The target is the addiction module toxin RelE from Gammaproteobacteria.

Target sequence: MRIFKTRVFNRWAKGLLSDDILLVSAYQIAAGNFDASLGKKVYKKRIALAGKGKSGGARTIVAYQEGNNIFFVEGFTKDKKDNVTSTEKIALQNAANVYLTLSVTALKKAVTENKLIEIKQGQSRGKT

Starting nanobody, numbered sequentially along its chain: EVQLVESGGGLVQAGGSLRLSCVASGITISTHTMAWYRQPPGNERDWVATILETKLFYADSVKGRFTVSRDNAKNTLYLQMNSLEPEDTATYYCWDRRNEIWGQGTLVTVSS

The predicted pose of the binder on its target:
Amino acid sequence: MRIFKTRVFNRWAKGLLSDDILLVSAYQIAAGNFDASLGKKVYKKRIALAGKGKSGGARTIVAYQEGNNIFFVEGFTKDKKDNVTSTEKIALQNAANVYLTLSVTALKKAVTENKLIEIKQGQSRGKT
Amino acid sequence: EVQLVESGGGLVQAGGSLRLSCVASGITISTHTMAWYRQPPGNERDWVATILETKLFYADSVKGRFTVSRDNAKNTLYLQMNSLEPEDTATYYCWDRRNEIWGQGTLVTVSS
């Protein structure tokens, strides 16, 4: 399973959520540990921020299907946004379908063009 | 049609043990990510444990006490629950991640 951020998510997450935290969250979502399903393989996961509980932390919107890669699509904090509207939910489901149906070639191109940023696994000295 | 059938729930005293079973049909359990969830009375359904490929994942509240496993020959997922606490009282559900299908649940009651 490879783990990706959209460019928008990456910019929002900078200084807020490290790649190590997102790596853990990705495996939690893959394992079925998420806060809500928004349907069509879109999930919401709350992540605690330093000095705050889960309810006071970040919310991430993630696209995932078993046997596929995982994509961090959007993020927000509770003080900026409380919930996802029905229109936003449909837009997120459509975006998820695009990412989850990318061919290997299209995925490689998206990473090369910095439209997607891969979270590297096992990049440290012998860590797995 | 995918079906998941849990069994092995019951009443047990604190400190006791139970083994839950989930018999699957319509899928080959060894090729799917499989999980256990629980729903305490009056609360939301909480994630408990998962087998994902060769990886095992546990909620912090059950780590070291619960063990998830499977028997591929019997197409059965197991949850071994040891050192049970009253807070473990819940209906336990089997879940197939790929098809997002739930079992009917089996009730576990832990008395103090």
């Amino acid at each position: 399973m490879r783990i990706f951020k959209t460019r928008v998510f990456n910019r929002w997450a900078k200084g807020l959520l490290s790649d190590d935290i997102l790596l853990v969250s990705a495996y939690q979502i893959a394992a079925g540990n998420f806060d809500a399903s928004l349907g069509k393989k879109v999930y919401k996961k709350r992540i605690a921020l330093a000095g705050k509980g889960k309810s006071g932390g970040a919310r991430t919107i993630v696209a995932y299907q078993e046997g596929n890669n995982i994509f961090f699509v959007e993020g927000f904090t509770k003080d900026k946004k409380d919930n996802v509207t029905s229109t936003e939910k449909i837009a997120l489901q459509n975006a998820a379908n695009v990412y989850l149906t990318l061919s290997v070639t299209a995925l490689k191109k998206a990473v090369t063009e910095n439209k997607l940023i891969e979270i590297k696994q096992g990049q440290s000295r012998g860590k797995t | 049609e995918v079906q998941l059938v849990e069994s092995g729930g019951g009443l047990v005293q604190a400190g006791g043990s139970l083994r839950l079973s989930c018999v699957a049909s319509g899928i080959t359990i060894s090729t799917h990510t499989m999980a256990w969830y629980r729903q305490p009375p009056g609360n939301e359904r909480d994630w408990v444990a998962t087998i994902l490929e060769t990886k095992l994942f546990y909620a912090d509240s059950v780590k070291g006490r619960f063990t998830v496993s499977r028997d591929n020959a019997k197409n059965t997922l197991y949850l071994q629950m040891n050192s049970l606490e009253p807070e473990d009282t819940a209906t336990y559900y089997c879940w197939d991640r790929r098809n997002e299908i739930w079992g009917q649940g089996t009730l576990v009651t832990v008395s103090s």

Every structure and every verdict on binding here comes from a computed prediction, and none from a measurement.

## Design 1: T50S

What happens when T50S takes a methyl group out of the binder's CDR2?

Prediction: The change is advantageous, and this design becomes the running best. Threonine hydrogen-bonds to the backbone of target A31 and rests against that residue, and serine does both as well. The contacts therefore do not explain the gain. Perhaps the hydroxyl is the useful part, and it fits more easily without a methyl beside it.

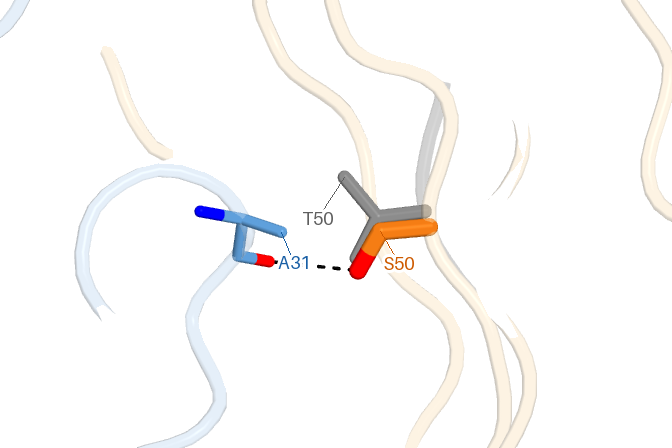
T50S beside target A31, with the old side chain in gray, the new one in orange and target residues in blue. Dashes in these pictures mark polar contacts in a single prediction; the discussion ignores those that don't recur across predictions.

## Design 2: L52V

With S50 in place, how does the shorter side chain of L52V fare in CDR2?

Prediction: It is tolerated, and the running best stays as it is. Leucine lies against target Y27 and A30, whereas valine meets A31. Elsewhere, binder Y37 and W95 pick up target F34, while binder S50, F57 and R98 each lose some packing. These gains and losses may roughly cancel.

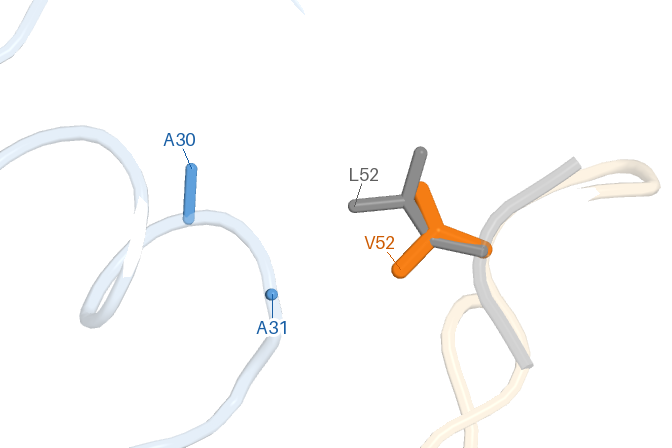
L52V near target A30 and A31, with the old binder laid onto the new pose.

## Design 3: R98N

What follows when R98N replaces a CDR3 arginine with a short, neutral amide?

Prediction: This change is harmful, so R98 stays. Arginine forms a salt bridge with target E66. Asparagine still leans on E66 but has no charge to pair with it, and binder T33 also loses its backbone hydrogen bond to that glutamate. A weaker hold on E66 is the likely cost, and a new contact between binder W95 and target F34 does not make up for it.

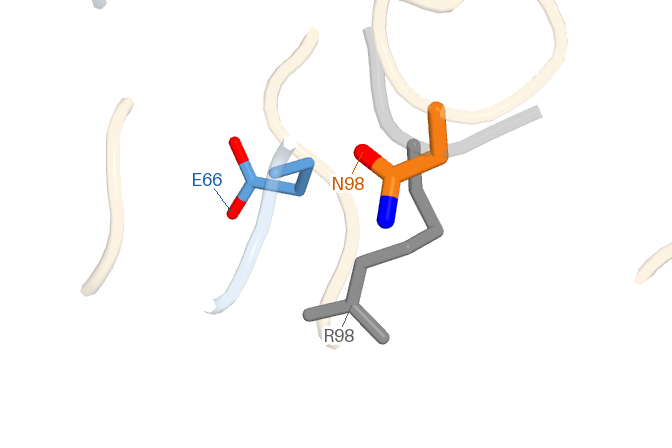
R98N next to target E66.

## Design 4: T31H

Does it matter if T31H puts an imidazole ring into CDR1?

Prediction: The swap is harmless, but it does not displace the running best. Threonine only grazes target E66, and histidine does no more. Binder W95 gains contact with target F34, to no clear benefit. Position 31 seems to sit too far toward the edge of the interface for this change to count.

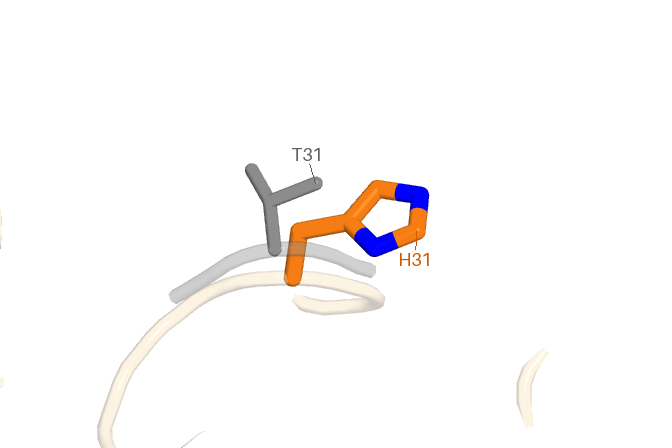
T31H, with no target residue near enough to be drawn.

## Design 5: S50R

What does the long, positively charged side chain of S50R do in CDR2?

Prediction: It is severely damaging, and the running best keeps S50. Serine sits against target A31 and hydrogen-bonds to its backbone. With arginine, the complex cannot be modelled reliably, so there are no new contacts to read. A plausible inference is that a site so near the target's main chain has no room for a long side chain.

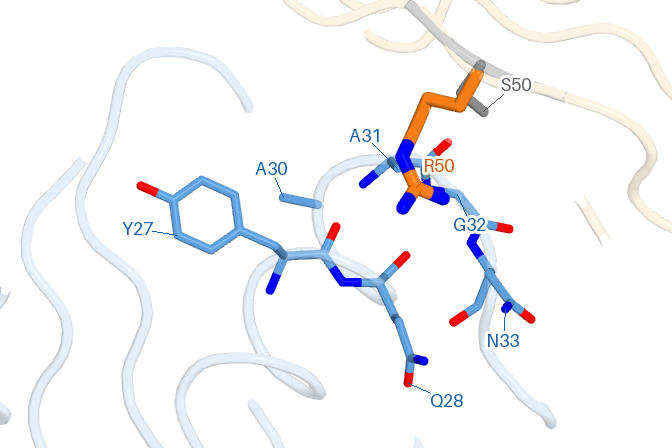
S50R laid onto the earlier design's pose, with target Y27, Q28 and A30 to N33.

## Design 6: S50W

How does a large aromatic ring fare at the same position, in S50W?

Prediction: Tryptophan is also very harmful and is not kept. It removes the hydroxyl that bonds to the backbone of target A31, and no trustworthy binding arrangement emerges. Arginine and tryptophan differ greatly in chemistry but share bulk, which points to space as the constraint.

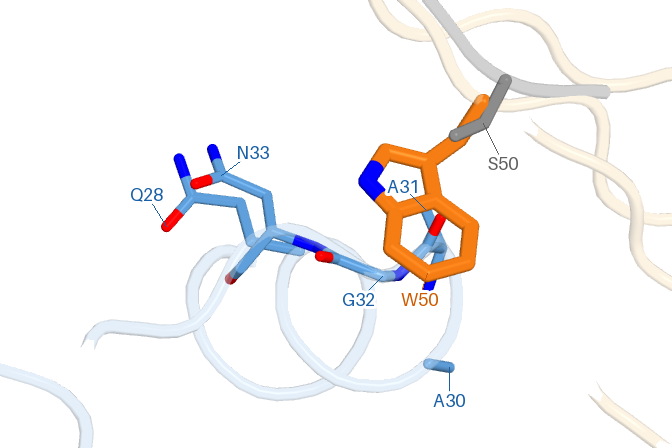
S50W laid onto the earlier design's pose, with target Q28 and A30 to N33.

## Design 7: F57H

What is the effect of F57H, which gives CDR2 a smaller, more polar ring?

Prediction: The effect is damaging, and F57 remains. Phenylalanine lies against target Y27 and A31, while histidine keeps only A31. Binder R98 also loses its packing against target E66, although binder W95 reaches target F34 and binder E100 bonds to the backbone of target K41. A polar ring may be a poorer partner for the methyl group of A31.

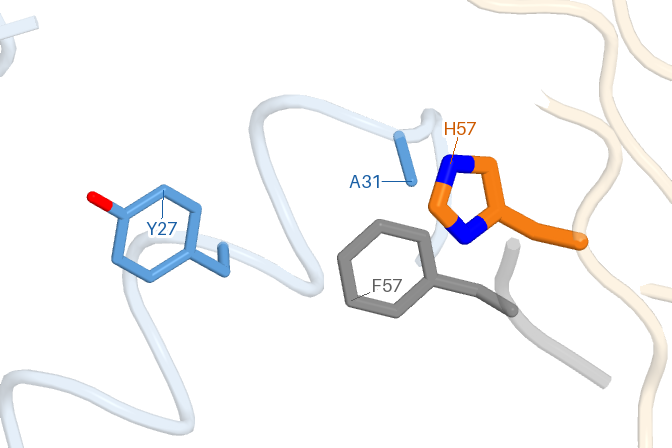
F57H beside target Y27 and A31.

## Design 8: F57Y

And what if the phenyl ring gains a hydroxyl, in F57Y?

Prediction: Tyrosine is tolerated, leaving the running best unchanged. Like histidine, it keeps target A31 and gives up target Y27, while binder W95 gains target F34. Losing Y27 is therefore unlikely to explain the histidine result alone. Tyrosine retains a broad nonpolar face, which may be what matters against A31.

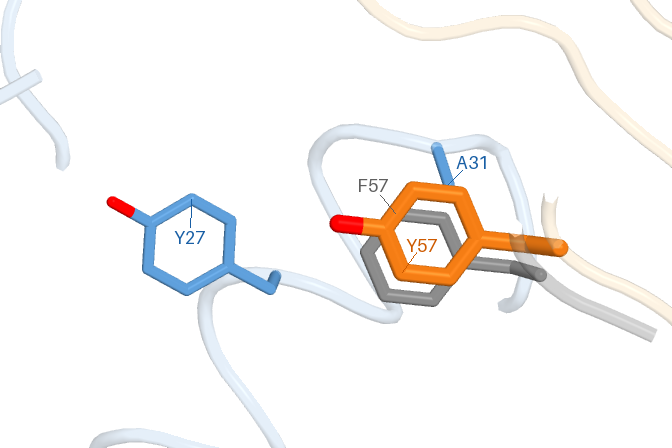
F57Y beside target Y27 and A31.

## Design 9: T33K

What comes of T33K, which brings a positive charge into CDR1?

Prediction: The change is strongly harmful, so T33 stays. Threonine hydrogen-bonds to target E66 through both side chain and backbone. Lysine might seem a natural partner for a glutamate, yet the model finds no dependable placement for this binder. The site probably needs a compact side chain of a particular shape, and an opposite charge cannot substitute for that fit.

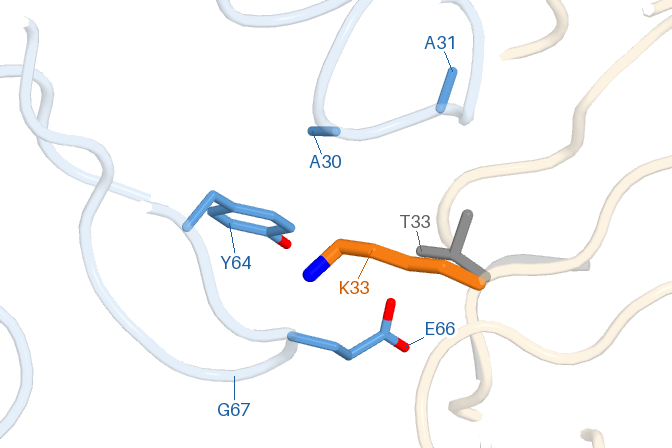
T33K laid onto the earlier design's pose, with target A30, A31, Y64, E66 and G67.

## Design 10: R97T

How does the design respond when R97T trades a CDR3 arginine for a small, neutral residue?

Prediction: The trade is highly advantageous, and T50S+R97T becomes the running best. Arginine hydrogen-bonds to target Y43 and to the backbones of I29 and A30, and it lies against A30 and Y64. Threonine merely brushes target G32, Y43, Y64 and E66. Elsewhere, binder Y37 and W95 settle against target F34, and Y37 bonds to its backbone, while binder L52 loses its packing against target A30 and binder F57 loses target Y27.

The same F34 contacts appear with L52V and bring no gain, so they are unlikely to be the whole explanation. Burying a long, charged side chain may cost more than its hydrogen bonds repay, and removing it may let the surfaces seat better.

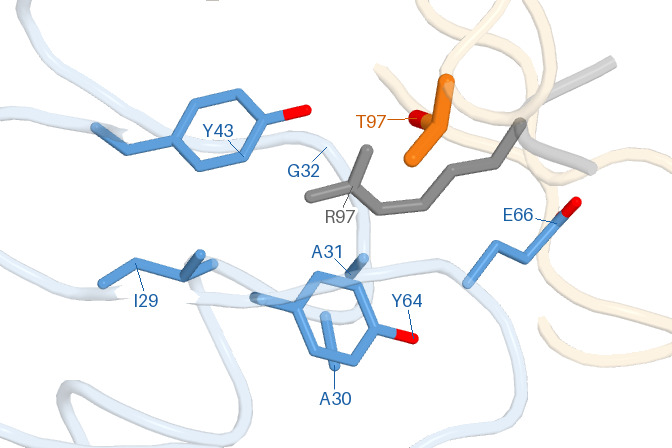
R97T among target I29 to G32, Y43, Y64 and E66.

## Design 11: S50N

With T97 now in place, what does the modestly larger polar side chain of S50N do?

Prediction: It is very damaging, and S50 is retained. Serine's hydrogen bond to the backbone of target A31 is one that an amide could make in principle, but this complex has no reliable modelled structure. The ability to donate a hydrogen bond seems insufficient without serine's short reach.

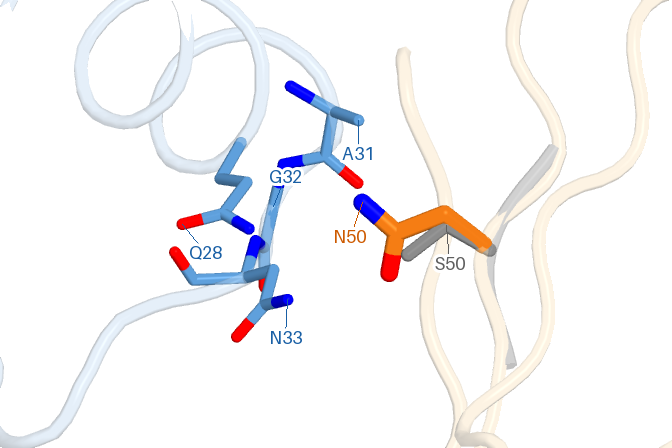
S50N laid onto the earlier design's pose, with target Q28, A31, G32 and N33.

## Design 12: F57L

What happens when F57L exchanges the CDR2 ring for an aliphatic side chain?

Prediction: The exchange is harmless, though the running best keeps F57. Phenylalanine now rests only on target A31, and leucine hardly reaches it, while binder W95 gains a contact with target S37. An aromatic ring appears dispensable here. Since leucine and tyrosine both pass where histidine does not, nonpolar character may matter more than exact shape.

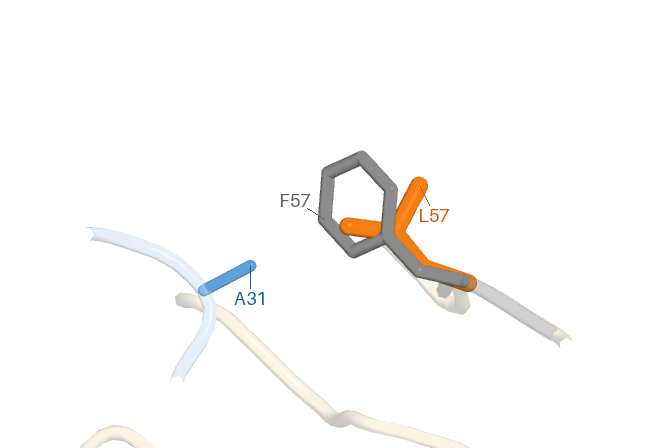
F57L near target A31.

## Design 13: F57Y

How does F57Y behave now that the binder carries T97?

Prediction: It is again tolerated, and again not carried forward. Phenylalanine and tyrosine both lie against target A31, and the added hydroxyl finds no hydrogen-bond partner on the target. The shared ring presumably does the same job in both.

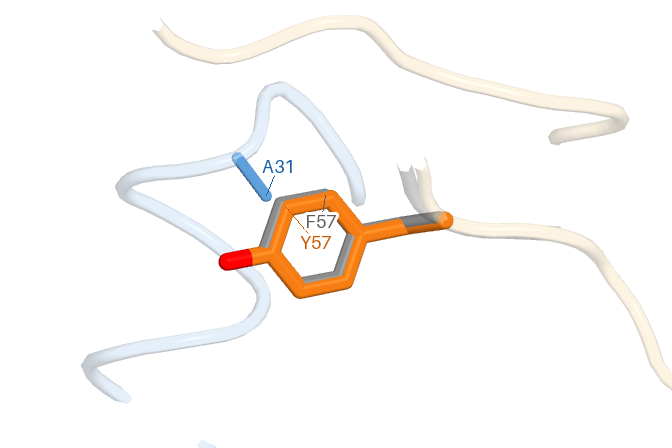
F57Y near target A31.

## Design 14: T33S

What does T33S, the removal of a single methyl group, do in CDR1?

Prediction: This small change is severely harmful, so T33 is kept. Threonine nestles against target A31 and E66 and hydrogen-bonds to E66 through side chain and backbone. Serine keeps the backbone bond and the packing with E66, but it loses A31, and its hydroxyl bonds to the backbone of target A30 instead of to E66.

The methyl probably both fills space and aims the hydroxyl at the glutamate. The same substitution is helpful at binder position 50, so its value depends on the surroundings.

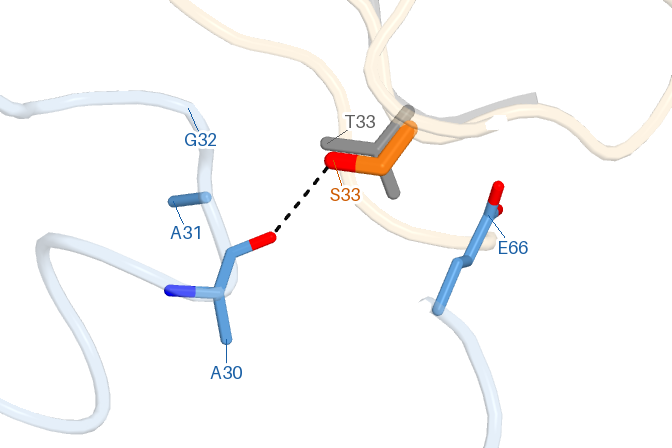
T33S among target A30, A31, G32 and E66.

## Design 15: S50L

What about a branched, purely nonpolar side chain in CDR2, as in S50L?

Prediction: Leucine is heavily damaging, and the running best is unchanged. Its side chain cannot replace serine's hydrogen bond to the backbone of target A31, and no credible complex is obtained. Charged, aromatic, amide and aliphatic replacements all fare very poorly here, and even threonine trails serine. Tight space around a backbone hydrogen bond would account for them all.

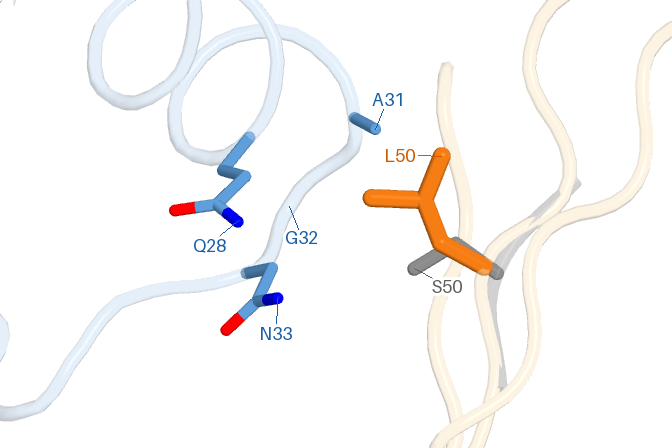
S50L laid onto the earlier design's pose, with target Q28, A31, G32 and N33.

## Design 16: T31N

Does placing an amide in CDR1 with T31N make a difference?

Prediction: The change is harmless and is not adopted. Asparagine, like threonine, only skims target E66. Together with the histidine result, this suggests that the side chain at binder position 31 contributes little to the interface.

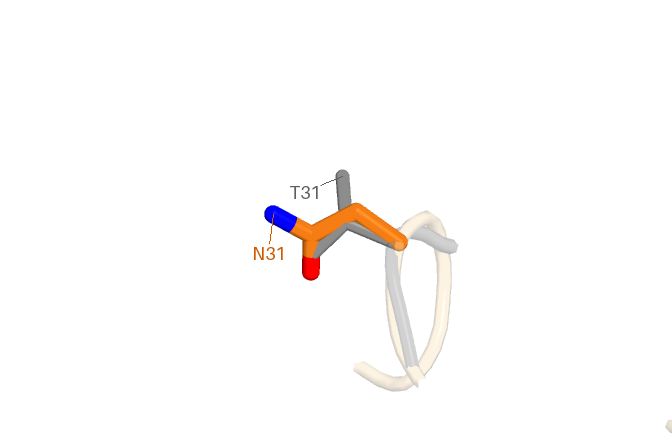
T31N, with no target residue close enough to appear.

## Design 17: R98I

How does CDR3 fare when R98I replaces a charge with a hydrophobic branch?

Prediction: The replacement is damaging, and R98 stays. Isoleucine still lies against target E66, and its backbone gains a hydrogen bond to target K41, but arginine's salt bridge with E66 is gone. Asparagine and isoleucine both keep the packing and lose the charge, so the ion pair is probably what this position contributes.

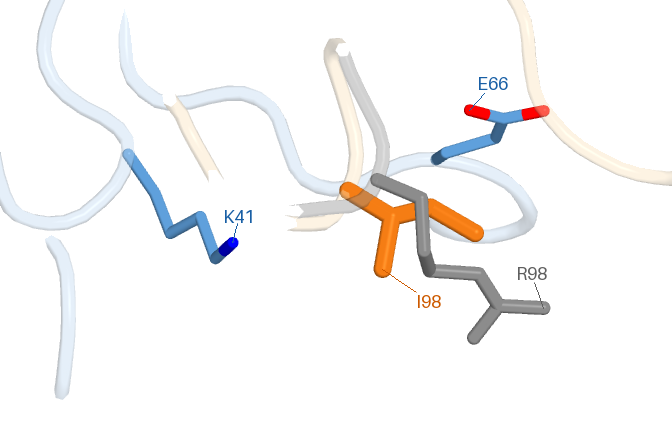
R98I beside target K41 and E66.

## Design 18: L52Y

What does a larger, aromatic side chain bring to CDR2 in L52Y?

Prediction: It is tolerated, with no change to the running best. Leucine makes only glancing contact with target A30, whereas tyrosine lies against both A30 and A31. The extra contact brings no clear gain. With valine also accepted, position 52 appears to have room for different sizes without rewarding them.

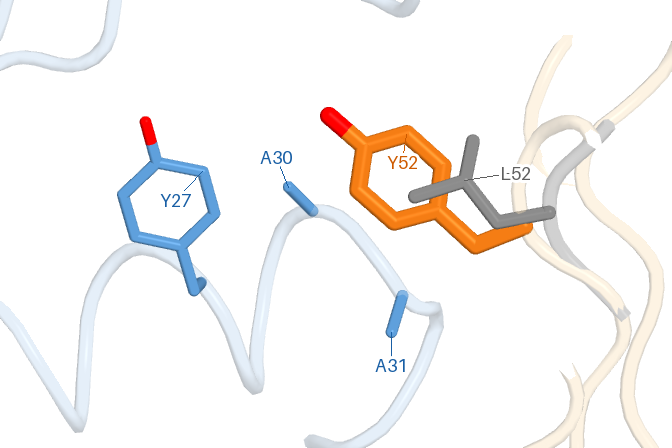
L52Y near target Y27, A30 and A31.

## Design 19: T97L

What happens when T97L makes this CDR3 residue larger and fully nonpolar?

Prediction: Leucine is harmless, and the running best keeps T97. Threonine is only loosely in touch with target G32, Y43, Y64 and E66, while leucine presses against the two tyrosines. Since these different neutral residues do about equally well, the large gain from R97T probably owes more to removing arginine than to anything special about threonine.

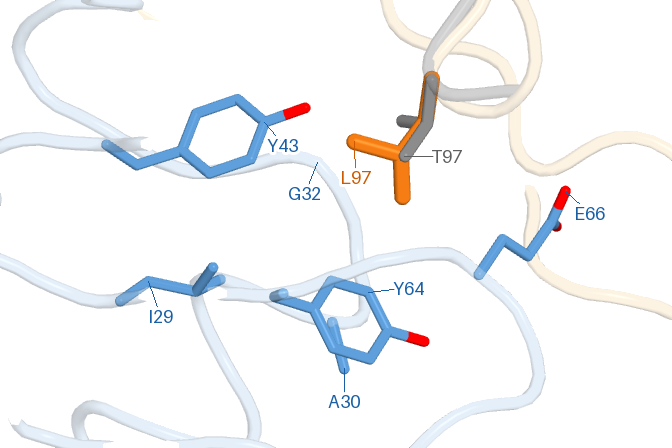
T97L among target I29, A30, G32, Y43, Y64 and E66.

## What the predictions favor

The best design overall is T50S+R97T, which is predicted to bind far better than the starting nanobody, with a confidently modelled interface.

Its sequence: EVQLVESGGGLVQAGGSLRLSCVASGITISTHTMAWYRQPPGNERDWVASILETKLFYADSVKGRFTVSRDNAKNTLYLQMNSLEPEDTATYYCWDTRNEIWGQGTLVTVSS

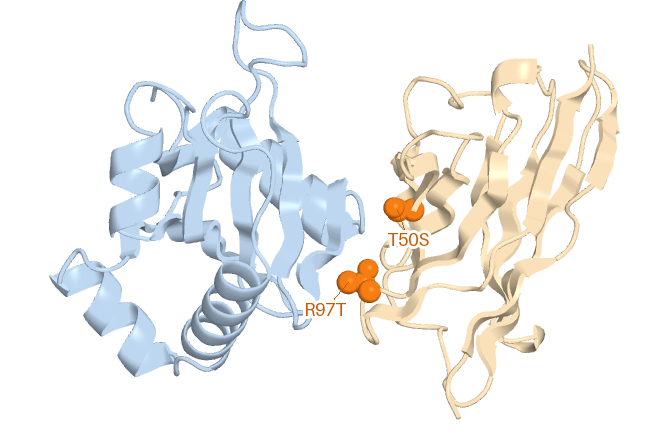
The whole final complex, with the target in pale blue, the binder in pale orange and the side chains changed by T50S+R97T as orange spheres.

The predictions favor a binder that fits closely against the target's A31 to F34 stretch and holds target E66 with two residues. Binder position 50 is best as serine, bonded to the backbone of target A31. Position 33 favors threonine, which packs with target A31 and hydrogen-bonds to E66. Position 98 favors arginine for its salt bridge with E66, while position 97, near target Y43 and Y64, prefers a neutral residue such as threonine or leucine.

Around these, binder Y37, W95 and W102 gather on target F34, binder W47 meets target N33, and binder E100 bonds to the backbones of target K40 and K41. No design changes these residues, so their individual importance is untested. Binder position 57 accepts a largely nonpolar side chain near target A31, and positions 31 and 52 accept every replacement tried.

The predictions argue against anything larger than serine at binder position 50, lysine or serine at 33, arginine at 97, histidine at 57, and loss of the positive charge at 98. Across these designs, a side chain's fit to its site is a better guide to predicted binding than how many contacts it makes.